# Reading a minibinder against a DAGKc domain, substitution by substitution

The binder covers one edge of the target: an exposed strand running from R148 to F153, the loop just after it at N154 and R155, and a neighbouring patch that includes H157, L187, E203 and the stretch from S206 to V209. It is a mixed surface. Oily side chains (F149, L151, F153, L187, L208) alternate with charged ones (R148, R155, E203), and the strand's backbone is free to pair with a strand from a partner.

The target is a DAGKc domain-containing protein from a Patescibacteria group bacterium, and the sequence shown may be one domain of it. The domain family takes its name from the catalytic domain of diacylglycerol kinases, enzymes that phosphorylate the lipid diacylglycerol.

The structures and binding effects below are a structure prediction model's expectations, not measurements, and real molecules may behave differently.

Target sequence: MPYFYLYDTFTSERAHAGTLVRIENALTDLGIQGRVGRLTILKSAKDLIDSAIKDGADTVVAVGNDITISKAAAALAGKKPDVALGIIPVGDKEQSVARLLGIPIGVLACHVLSSRIIEAIDLGRVNNQYFIRSVAVSGTPEVECDDRFSLAFNRPHQIKICNLDLWELNGETKMSNPKNQLLETVLTPLPHKGFLGFGKKPEPGSQLVMESCRITSPGNSLPVVVDGERVLKTPVTIKVANARLKVIVGKKRLI

The starting design is a minibinder of 63 residues.

Starting binder sequence: DDDDDDDIEEYELDFEDFSIKLYYNPDNPDDLLELLEKGFSVFAKYRGRLKERFEEIIEKFSR

Computed backbone of the complex, before any changes:
């Protein structure tokens, strides 16, 4: 069967049981049912996906949230150019990728999956790992980009290197461009304490566009958060990856 | 040849909370403009200041 469904562990919780039944019925009705694999402590996304592709899968579907999607994208990256990533969002939280790709939560995602509208999107690399969304560092690191820019910070900032991510600014949704082979760096000053606990609101961040950067820290290393989950430490080198990822997307996508 | 590649100047833009160093070739009048257009969007608050600073740099090096 050409479809492989990678279920995140949280989807087996009782709160999702009814939704999963409706999803599985919809997949059968659409004629896109396939093999199922479940993430566990003992089985990684890469191992499950590699096995499914060896058995003939040409579509790998992340059933879960942004973390599930990150694991599936990293497993597909670099070596499987003809395999598409599909997405079935489950639950209300951490669904920024689905929003960007125009994919509704729950059973309606199955119709998007069956329509097979495919976009090729960039991936990023942080050291030897792939990311789909973004990489974040907080503090006062040194950031050197493309041999063209150097950033130094007088106060702590969140530095976010984005490929497929969004943020809110002045009531508007802003997003990175995952199709131009560039990464967007968003700098957000961390708030100061104010009188009676009121802090100065963070000013809107500065954005710059780059292909690569190196982030170092004088003194102690800083945590580096990859796709909102994985943690590395500075120094890191971040760049747009050479390979793109095919993703099944909705008509209402923002990219 | 490598010495020609080392004719890069540094220009620093200071903001309240951080600074940016730009590295550009002063012999190419479009290099700094291209750098600013590619790399920097100081969100809403600083955009006009970058344009003014850029215009000053271009005028300075166009003599």
């Amino acid at each position: 069967m050409p479809y492989f469904y990678l279920y995140d562990t949280f989807t087996s919780e009782r709160a999702h049981a009814g939704t999963l039944v409706r999803i599985e019925n919809a997949l059968t009705d659409l004629g896109i049912q396939g093999r199922v694999g479940r993430l566990t402590i003992l089985k990684s996304a890469k191992d499950l996906i590699d096995s499914a592709i060896k058995d003939g899968a040409d579509t790998v579907v992340a059933v879960g949230n942004d973390i599930t999607i990150s694991k599936a994208a990293a497993a597909l990256a670099g070596k499987k150019p003809d395999v598409a990533l599909g997405i079935i969002p489950v639950g209300d939280k951490e669904q920024s990728v689905a929003r960007l790709l125009g994919i509704p939560i729950g059973v309606l995602a199955c119709h998007v999956l069956s329509s097979r509208i495919i976009e090729a999107i960039d991936l990023g690399r942080v050291n030897n790992q792939y990311f789909i969304r973004s990489v974040a560092v907080s503090g006062t690191p040194e950031v050197e980009c493309d041999d063209r820019f150097s950033l130094a910070f007088n106060r702590p900032h969140q530095i976010k290197i984005c490929n497929l991510d969004l943020w809110e600014l002045n009531g508007e949704t802003k997003m990175s461009n995952p199709k131009n082979q560039l990464l967007e760096t968003v700098l957000t000053p961390l708030p100061h304490k104010g009188f009676l606990g009121f802090g100065k609101k963070p000013e809107p961040g500065s954005q710059l566009v780059m292909e690569s950067c190196r982030i170092t820290s004088p003194g102690n290393s800083l945590p580096v958060v990859v796709d909102g989950e994985r943690v590395l430490k500075t120094p890191v080198t971040i760049k747009v990856a050479n390979a793109r990822l095919k993703v099944i997307v909705g008509k209402k996508r923002l990219i | 040849d490598d010495d020609d590649d080392d004719d890069i100047e540094e220009y620093e833009l200071d903001f309240e909370d951080f600074s940016i160093k730009l590295y550009y070739n002063p012999d190419n009048p479009d290099d700094l403009l291209e750098l600013l257009e590619k790399g920097f969007s100081v969100f809403a608050k600083y955009r006009g200041r970058l344009k003014e600073r850029f215009e000053e740099i271009i005028e300075k090096f166009s003599r």

In the starting model, the binder's strand 2 lies alongside the target strand. The backbones of the binder's D17, S19, K21 and Y23 hydrogen-bond with those of the target's N154, A152, S150 and R148. Between them, the binder's F18, I20 and L22 pack against the target's F153, L151 and F149. D17 also forms a salt bridge with R155, and D31, on helix 1, forms one with R148. Helix 1 adds L35, which packs on R148 and F149. Each mutant below is compared with the incumbent, the best design so far.

## S41D

S41 sits on the binder's helix 1. What happens if this small polar residue becomes a negatively charged aspartate?

Result: S41D is predicted to leave binding about where it was, and the incumbent stays. Neither the serine nor the aspartate makes a steady contact with the target. The new charge probably has no close partner to attract or repel, which would fit the flat outcome.

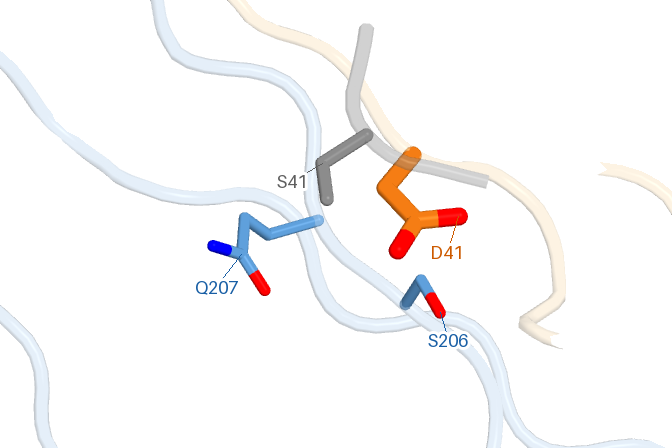
S41D on the binder, with the old side chain in gray, the new one in orange, and the target's S206 and Q207 in blue. Each close-up shows one of several predicted models, with close polar atoms joined by dashes; the discussion ignores those that don't recur across predictions.

## F43M

F43 lies in the loop after helix 1. Can a flexible methionine replace its aromatic ring?

Result: F43M is expected to make no real difference to affinity, so F43 is kept. The phenylalanine only grazes the target's S206 and Q207, while the methionine settles more firmly on S206. Swapping one oily side chain for another beside a polar serine may simply offer little to gain.

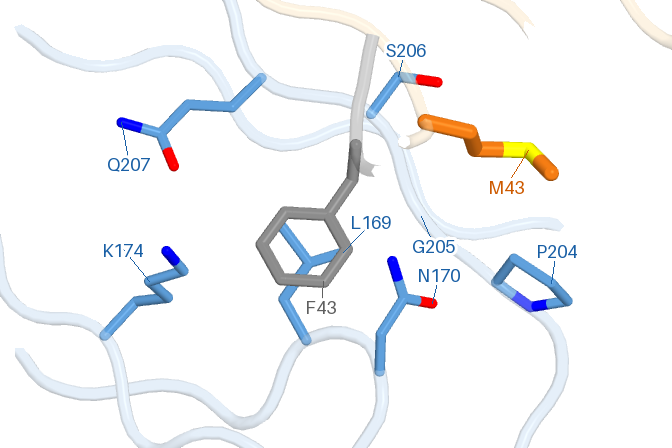
F43M on the binder, near target residues that include S206, Q207, P204 and L169.

## F18A

F18 is on strand 2, the strand that pairs with the target. How much does its large aromatic side chain matter, if alanine removes nearly all of it?

Result: F18A is predicted to bind about as well as the incumbent, which remains in place. The phenylalanine packs on the target's F153, whereas the alanine only brushes A152, F153 and N154. Losing that packing at no predicted cost suggests that the full ring was contributing little.

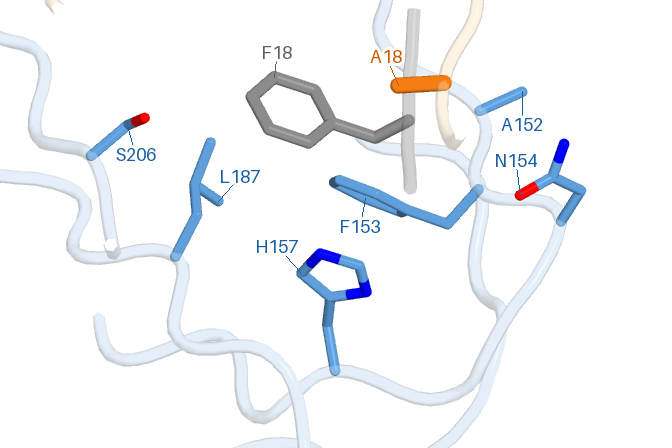
F18A on the binder, beside the target's A152, F153, N154 and H157.

## F18L

The same position can be tested with a side chain between those two in size. What does leucine do in place of F18?

Result: F18L is predicted to improve binding, and it becomes the new incumbent. L18 still packs on the target's F153, and elsewhere the binder's F43 now packs on L187. Leucine may suit this spot by staying oily with less bulk than phenylalanine, though the contacts give only a partial explanation.

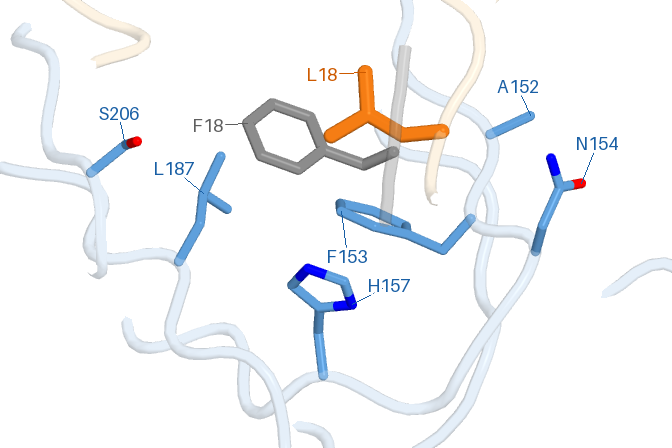
F18L on the binder, with the target's F153, L187 and H157 among the residues drawn.

## I20L

I20, two residues along strand 2, is also oily. Does it matter if isoleucine is exchanged for leucine, its isomer?

Result: I20L is expected to reduce affinity, and I20 stays. The isoleucine packs on the target's L151; the leucine keeps that contact and adds F149. On contacts alone this looks like a gain, so they do not explain the predicted loss.

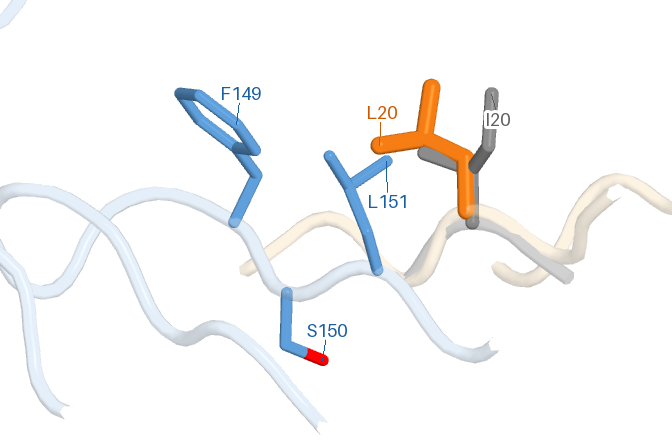
I20L on the binder, facing the target's F149, S150 and L151.

## D1S and E55D

This mutant carries two substitutions: D1S at the binder's flexible-looking start, and E55D on helix 2. Can changes this far from the interface be felt there?

Result: the pair is predicted to leave binding essentially unchanged, and neither substitution is carried forward. No steady target contact exists at either position, before or after. D1S removes a negative charge and E55D merely shortens an acidic side chain, apparently too far away to matter.

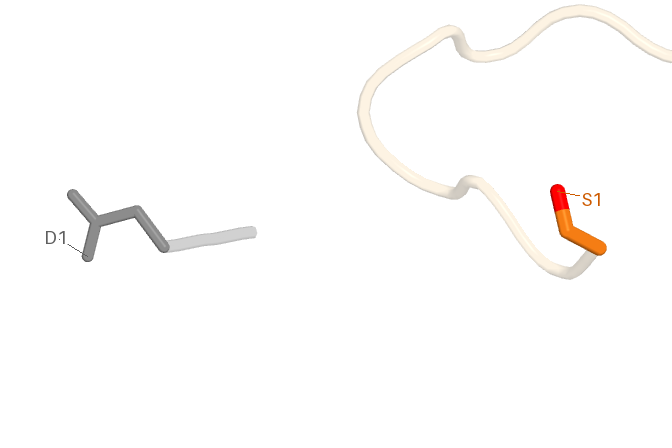
D1S, with the old binder laid onto the new pose and no target residue close enough to be drawn.

## D17Y and L35Q

Here D17, in the loop leading into strand 2, becomes tyrosine, while L35 on helix 1 becomes glutamine. Can the interface absorb both?

Result: the double mutant is predicted to impair binding severely, and the incumbent holds. D17 pairs its backbone with that of the target's N154 and its charge with R155, despite sitting close to the like-charged E203. L35 packs on R148. With both replaced, the model no longer settles on a way for the binder to sit. Losing the negative charge beside R155 may contribute, but this mutant cannot divide the blame between the two substitutions.

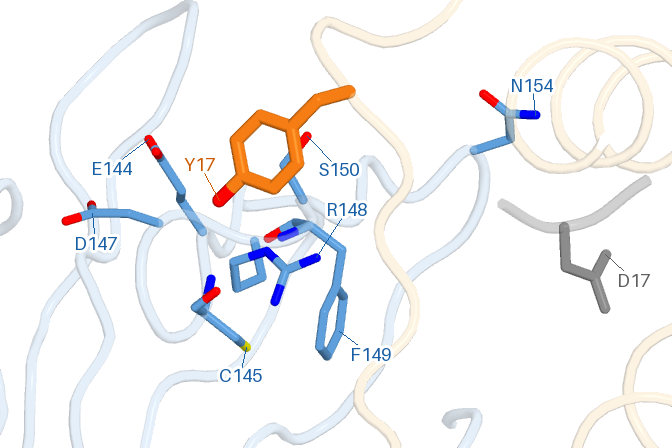
D17Y, laid onto the earlier design's pose, near the target's R148, F149, S150 and N154.

## Y23F

Y23 sits towards the far end of strand 2. Is its hydroxyl group needed, or will phenylalanine do?

Result: Y23F is expected to leave affinity much the same, and the tyrosine stays. Both side chains pack on the target's E144, R148, F149 and S150, and the backbone pairing with R148 survives. Only the tyrosine's hydrogen bond to S150 disappears. The shared aromatic ring may therefore matter more than the hydroxyl.

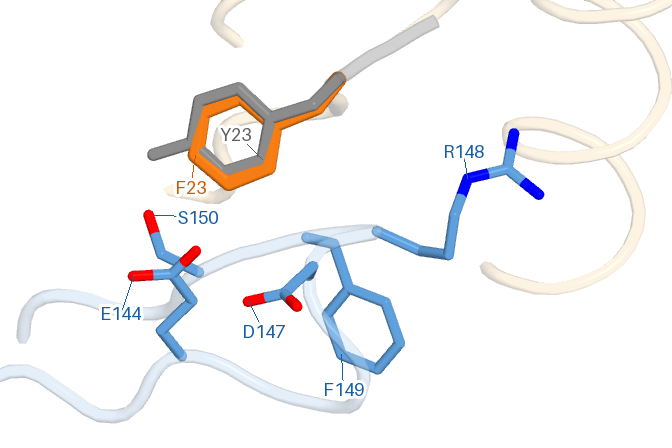
Y23F on the binder, against the target's E144, R148, F149 and S150.

## I20A and V42M

I20 is now cut back to alanine, while V42 on helix 1 is enlarged to methionine. What is the net effect?

Result: the combination is predicted to bind about as well as the incumbent, which is retained. I20 packs on the target's L151, while A20 hardly reaches it or S150. On the helix, V42 packs on L208, and M42 covers both Q207 and L208 and gains a backbone pairing with Q207. A loss on the strand may be offset by a gain on the helix, but the two were not tested apart.

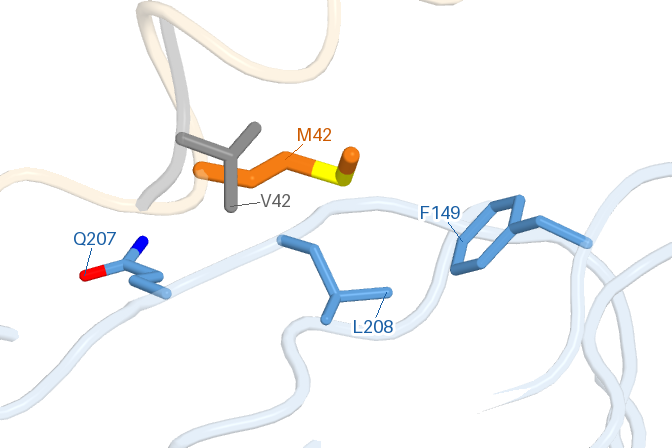
V42M on the binder, beside the target's F149, Q207 and L208.

## S19L

S19 occupies the strand 2 position between L18 and I20. Can this small polar residue become a large oily leucine?

Result: S19L is predicted to impair binding severely, so the serine remains. S19 pairs its backbone with the target's A152, and with leucine the model loses any settled arrangement of the complex. Leucine has a backbone that could pair too, so the trouble more likely comes from its bulk or oiliness.

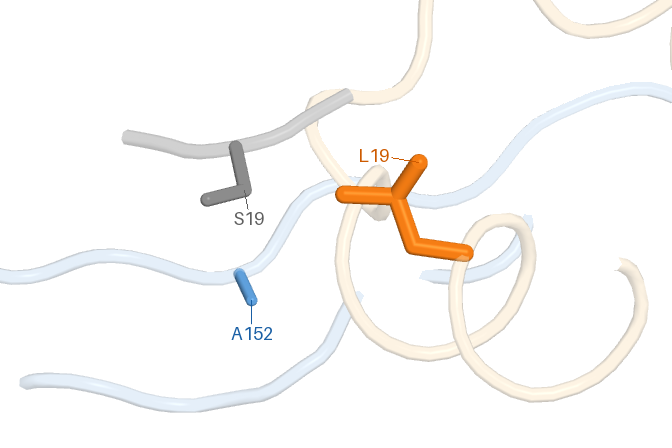
S19L, laid onto the earlier design's pose, next to the target's A152.

## D17H

D17 returns, this time alone. Can histidine, which is not negatively charged, take the place of aspartate?

Result: D17H is expected to reduce affinity greatly, and D17 is kept. The aspartate's salt bridge with the target's R155 and its backbone pairing with N154 are both absent, as the model finds no dependable pose. Histidine cannot supply the negative charge that R155 attracts, which is a plausible reason for the drop.

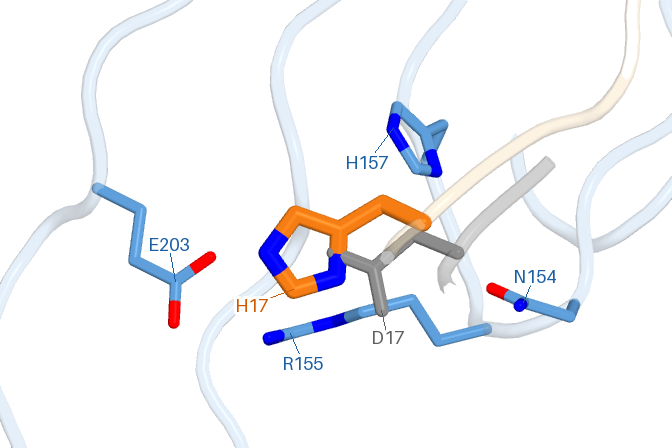
D17H on the binder, close to the target's N154, R155, H157 and E203.

## K21G

K21 is another strand 2 residue. What is lost if glycine takes away its whole side chain?

Result: K21G is predicted to change binding very little, and the lysine stays. Before and after, the contact is the same: a backbone pairing with the target's S150. The lysine side chain makes no steady contact of its own, so it is probably dispensable here.

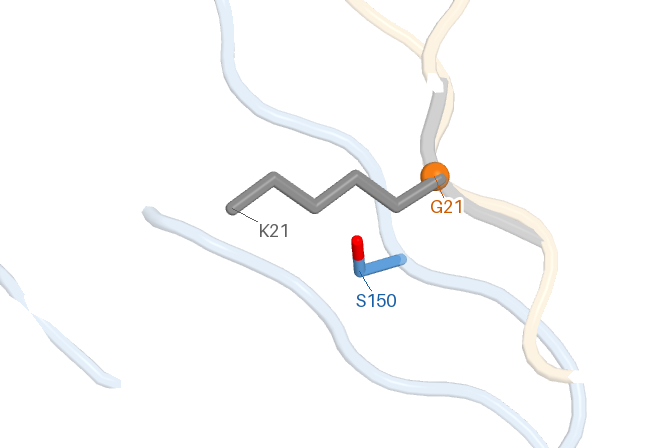
K21G on the binder, opposite the target's S150.

## K38Y and G39M

These neighbours sit on helix 1. K38 becomes tyrosine and G39 becomes methionine, so what do two larger side chains do for a stretch that has been making no steady contact?

Result: together they are predicted to improve binding by a wide margin, and both enter the new incumbent. Y38 packs on the target's F149 and L208, and its side chain hydrogen-bonds to the backbone of V209. M39 packs on F149. The backbone hydrogen bond from the binder's E16 to N154 is lost along the way. New oily contact with F149 and L208 is a likely source of the gain, though the pair does not show which substitution matters more.

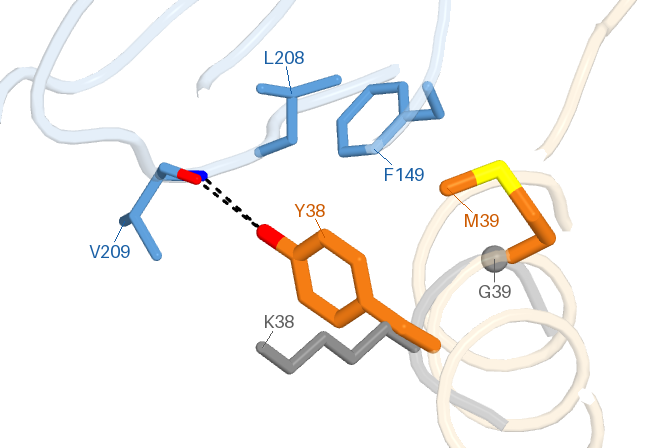
K38Y and G39M on the binder, reaching the target's F149, L208 and V209.

## F15L and L36I

F15 is on the binder's strand 1 and L36 on helix 1. Can both be exchanged for other oily residues without harm?

Result: the double mutant is predicted to impair binding, and neither substitution is kept. At position 15, both side chains just graze the target's N154; at position 36, neither touches the target steadily. The E16 backbone hydrogen bond to N154 even returns. The contacts do not account for the loss, which might instead come from packing inside the binder.

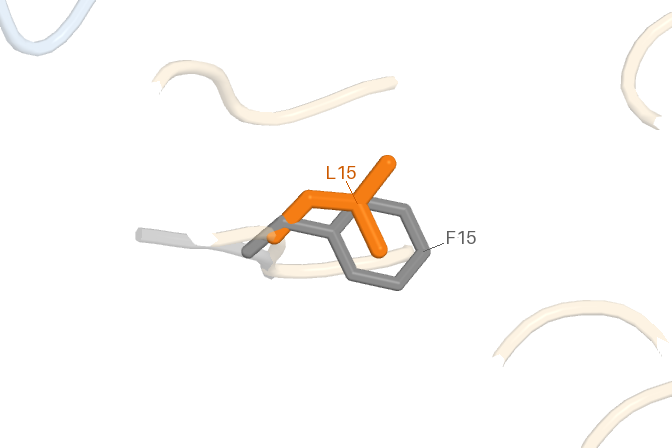
F15L on the binder, with no target residue close enough to be drawn.

## L18R and Y23E

Two strand 2 positions now receive charges: L18 becomes arginine and Y23 becomes glutamate. Will this partly oily surface accept them?

Result: the pair is expected to reduce affinity drastically, and the incumbent stays. L18 packs on the target's L151 and F153, while Y23 packs on E144, R148, F149 and S150. After the change, no reliable pose remains. Placing charge against oily neighbours may be costly, and E23 could also be repelled by E144, but the two effects cannot be separated.

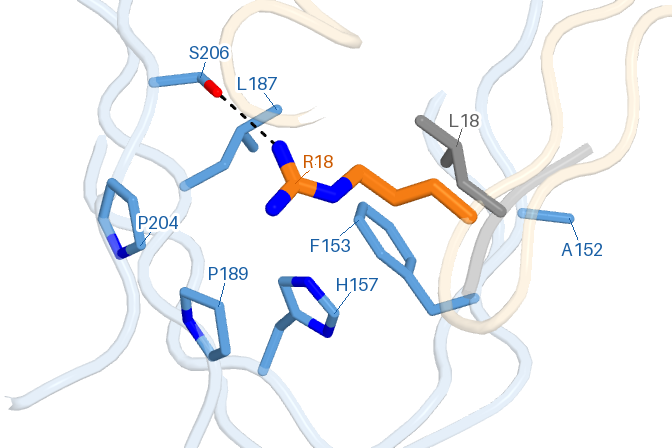
L18R on the binder, among target residues that include F153, L187, H157 and S206.

## D17S and L18Y

Finally, D17 becomes serine and L18 becomes tyrosine. Can a small polar residue and a larger aromatic one serve at these neighbouring positions?

Result: the double mutant is predicted to impair binding heavily, and neither substitution is adopted. S17 keeps the backbone pairing with the target's N154 and hydrogen-bonds to E203, but loses the salt bridge with R155. Y18 still packs on F153 but no longer on L151. Elsewhere, Y23 gives up E144 and F43 gives up L151, while E16 regains its bond to N154. The missing charge at position 17 is a reasonable suspect, with the share due to Y18 left open.

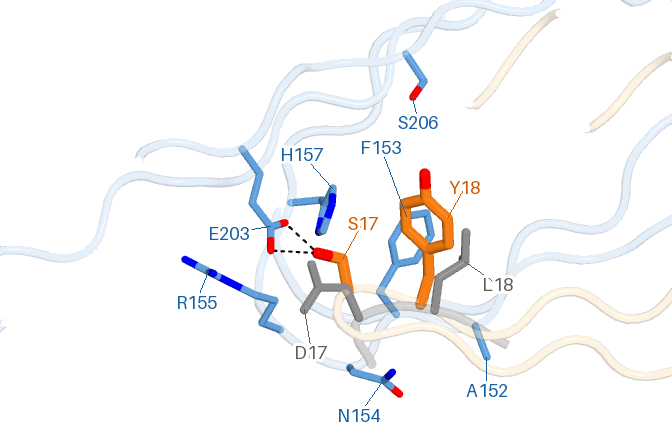
D17S and L18Y on the binder, beside the target's F153, N154, R155 and E203.

## The final design

The best design overall is the starting binder with F18L, K38Y and G39M. It is predicted to bind far better than the start.

Final binder sequence: DDDDDDDIEEYELDFEDLSIKLYYNPDNPDDLLELLEYMFSVFAKYRGRLKERFEEIIEKFSR

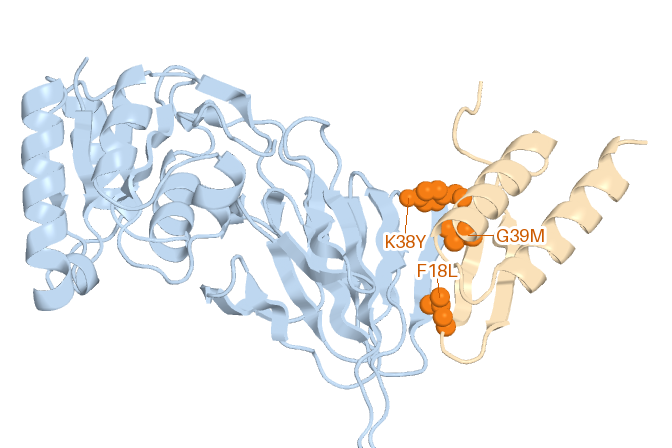
The whole final complex, with the target in pale blue, the binder in pale orange, and the side chains that differ from the start as orange spheres.

## What this target wants from a binder

The predictions favor a strand laid along the target's R148 to N154 edge, with a helix covering the oily patch beside it. The strand's backbone does much of the pairing, so some side chains matter little: K21 can shrink to glycine at no predicted cost. Position 19 is less forgiving, and a small polar serine is favored there over a bulky leucine.

At position 17, the predictions favor aspartate, whose negative charge meets R155. Histidine alone is predicted to be very costly, and the mutants with tyrosine or serine also fare badly, though each carried a second substitution. Position 18 favors a medium-sized oily side chain: leucine is predicted to beat phenylalanine, with alanine no better than phenylalanine. Arginine and tyrosine appeared there only in poor double mutants. At position 20, isoleucine is favored over leucine for reasons the contacts do not reveal. Position 23 calls for an aromatic ring, with or without the hydroxyl.

On the helix, the predictions favor filling positions 38 and 39 with tyrosine and methionine, to cover F149 and L208 and reach V209's backbone. Their separate shares are unknown. L35 and V42 add oily contact nearby, while D31 and K45 place opposite charges near R148 and E203.

What to avoid, on these predictions, is losing the negative charge facing R155 or forcing bulk into position 19. Charges set against the oily strand are a likely hazard too, though they were tried only as a pair. Contacts are a guide rather than a guarantee: I20L gained one and was still predicted to bind less well.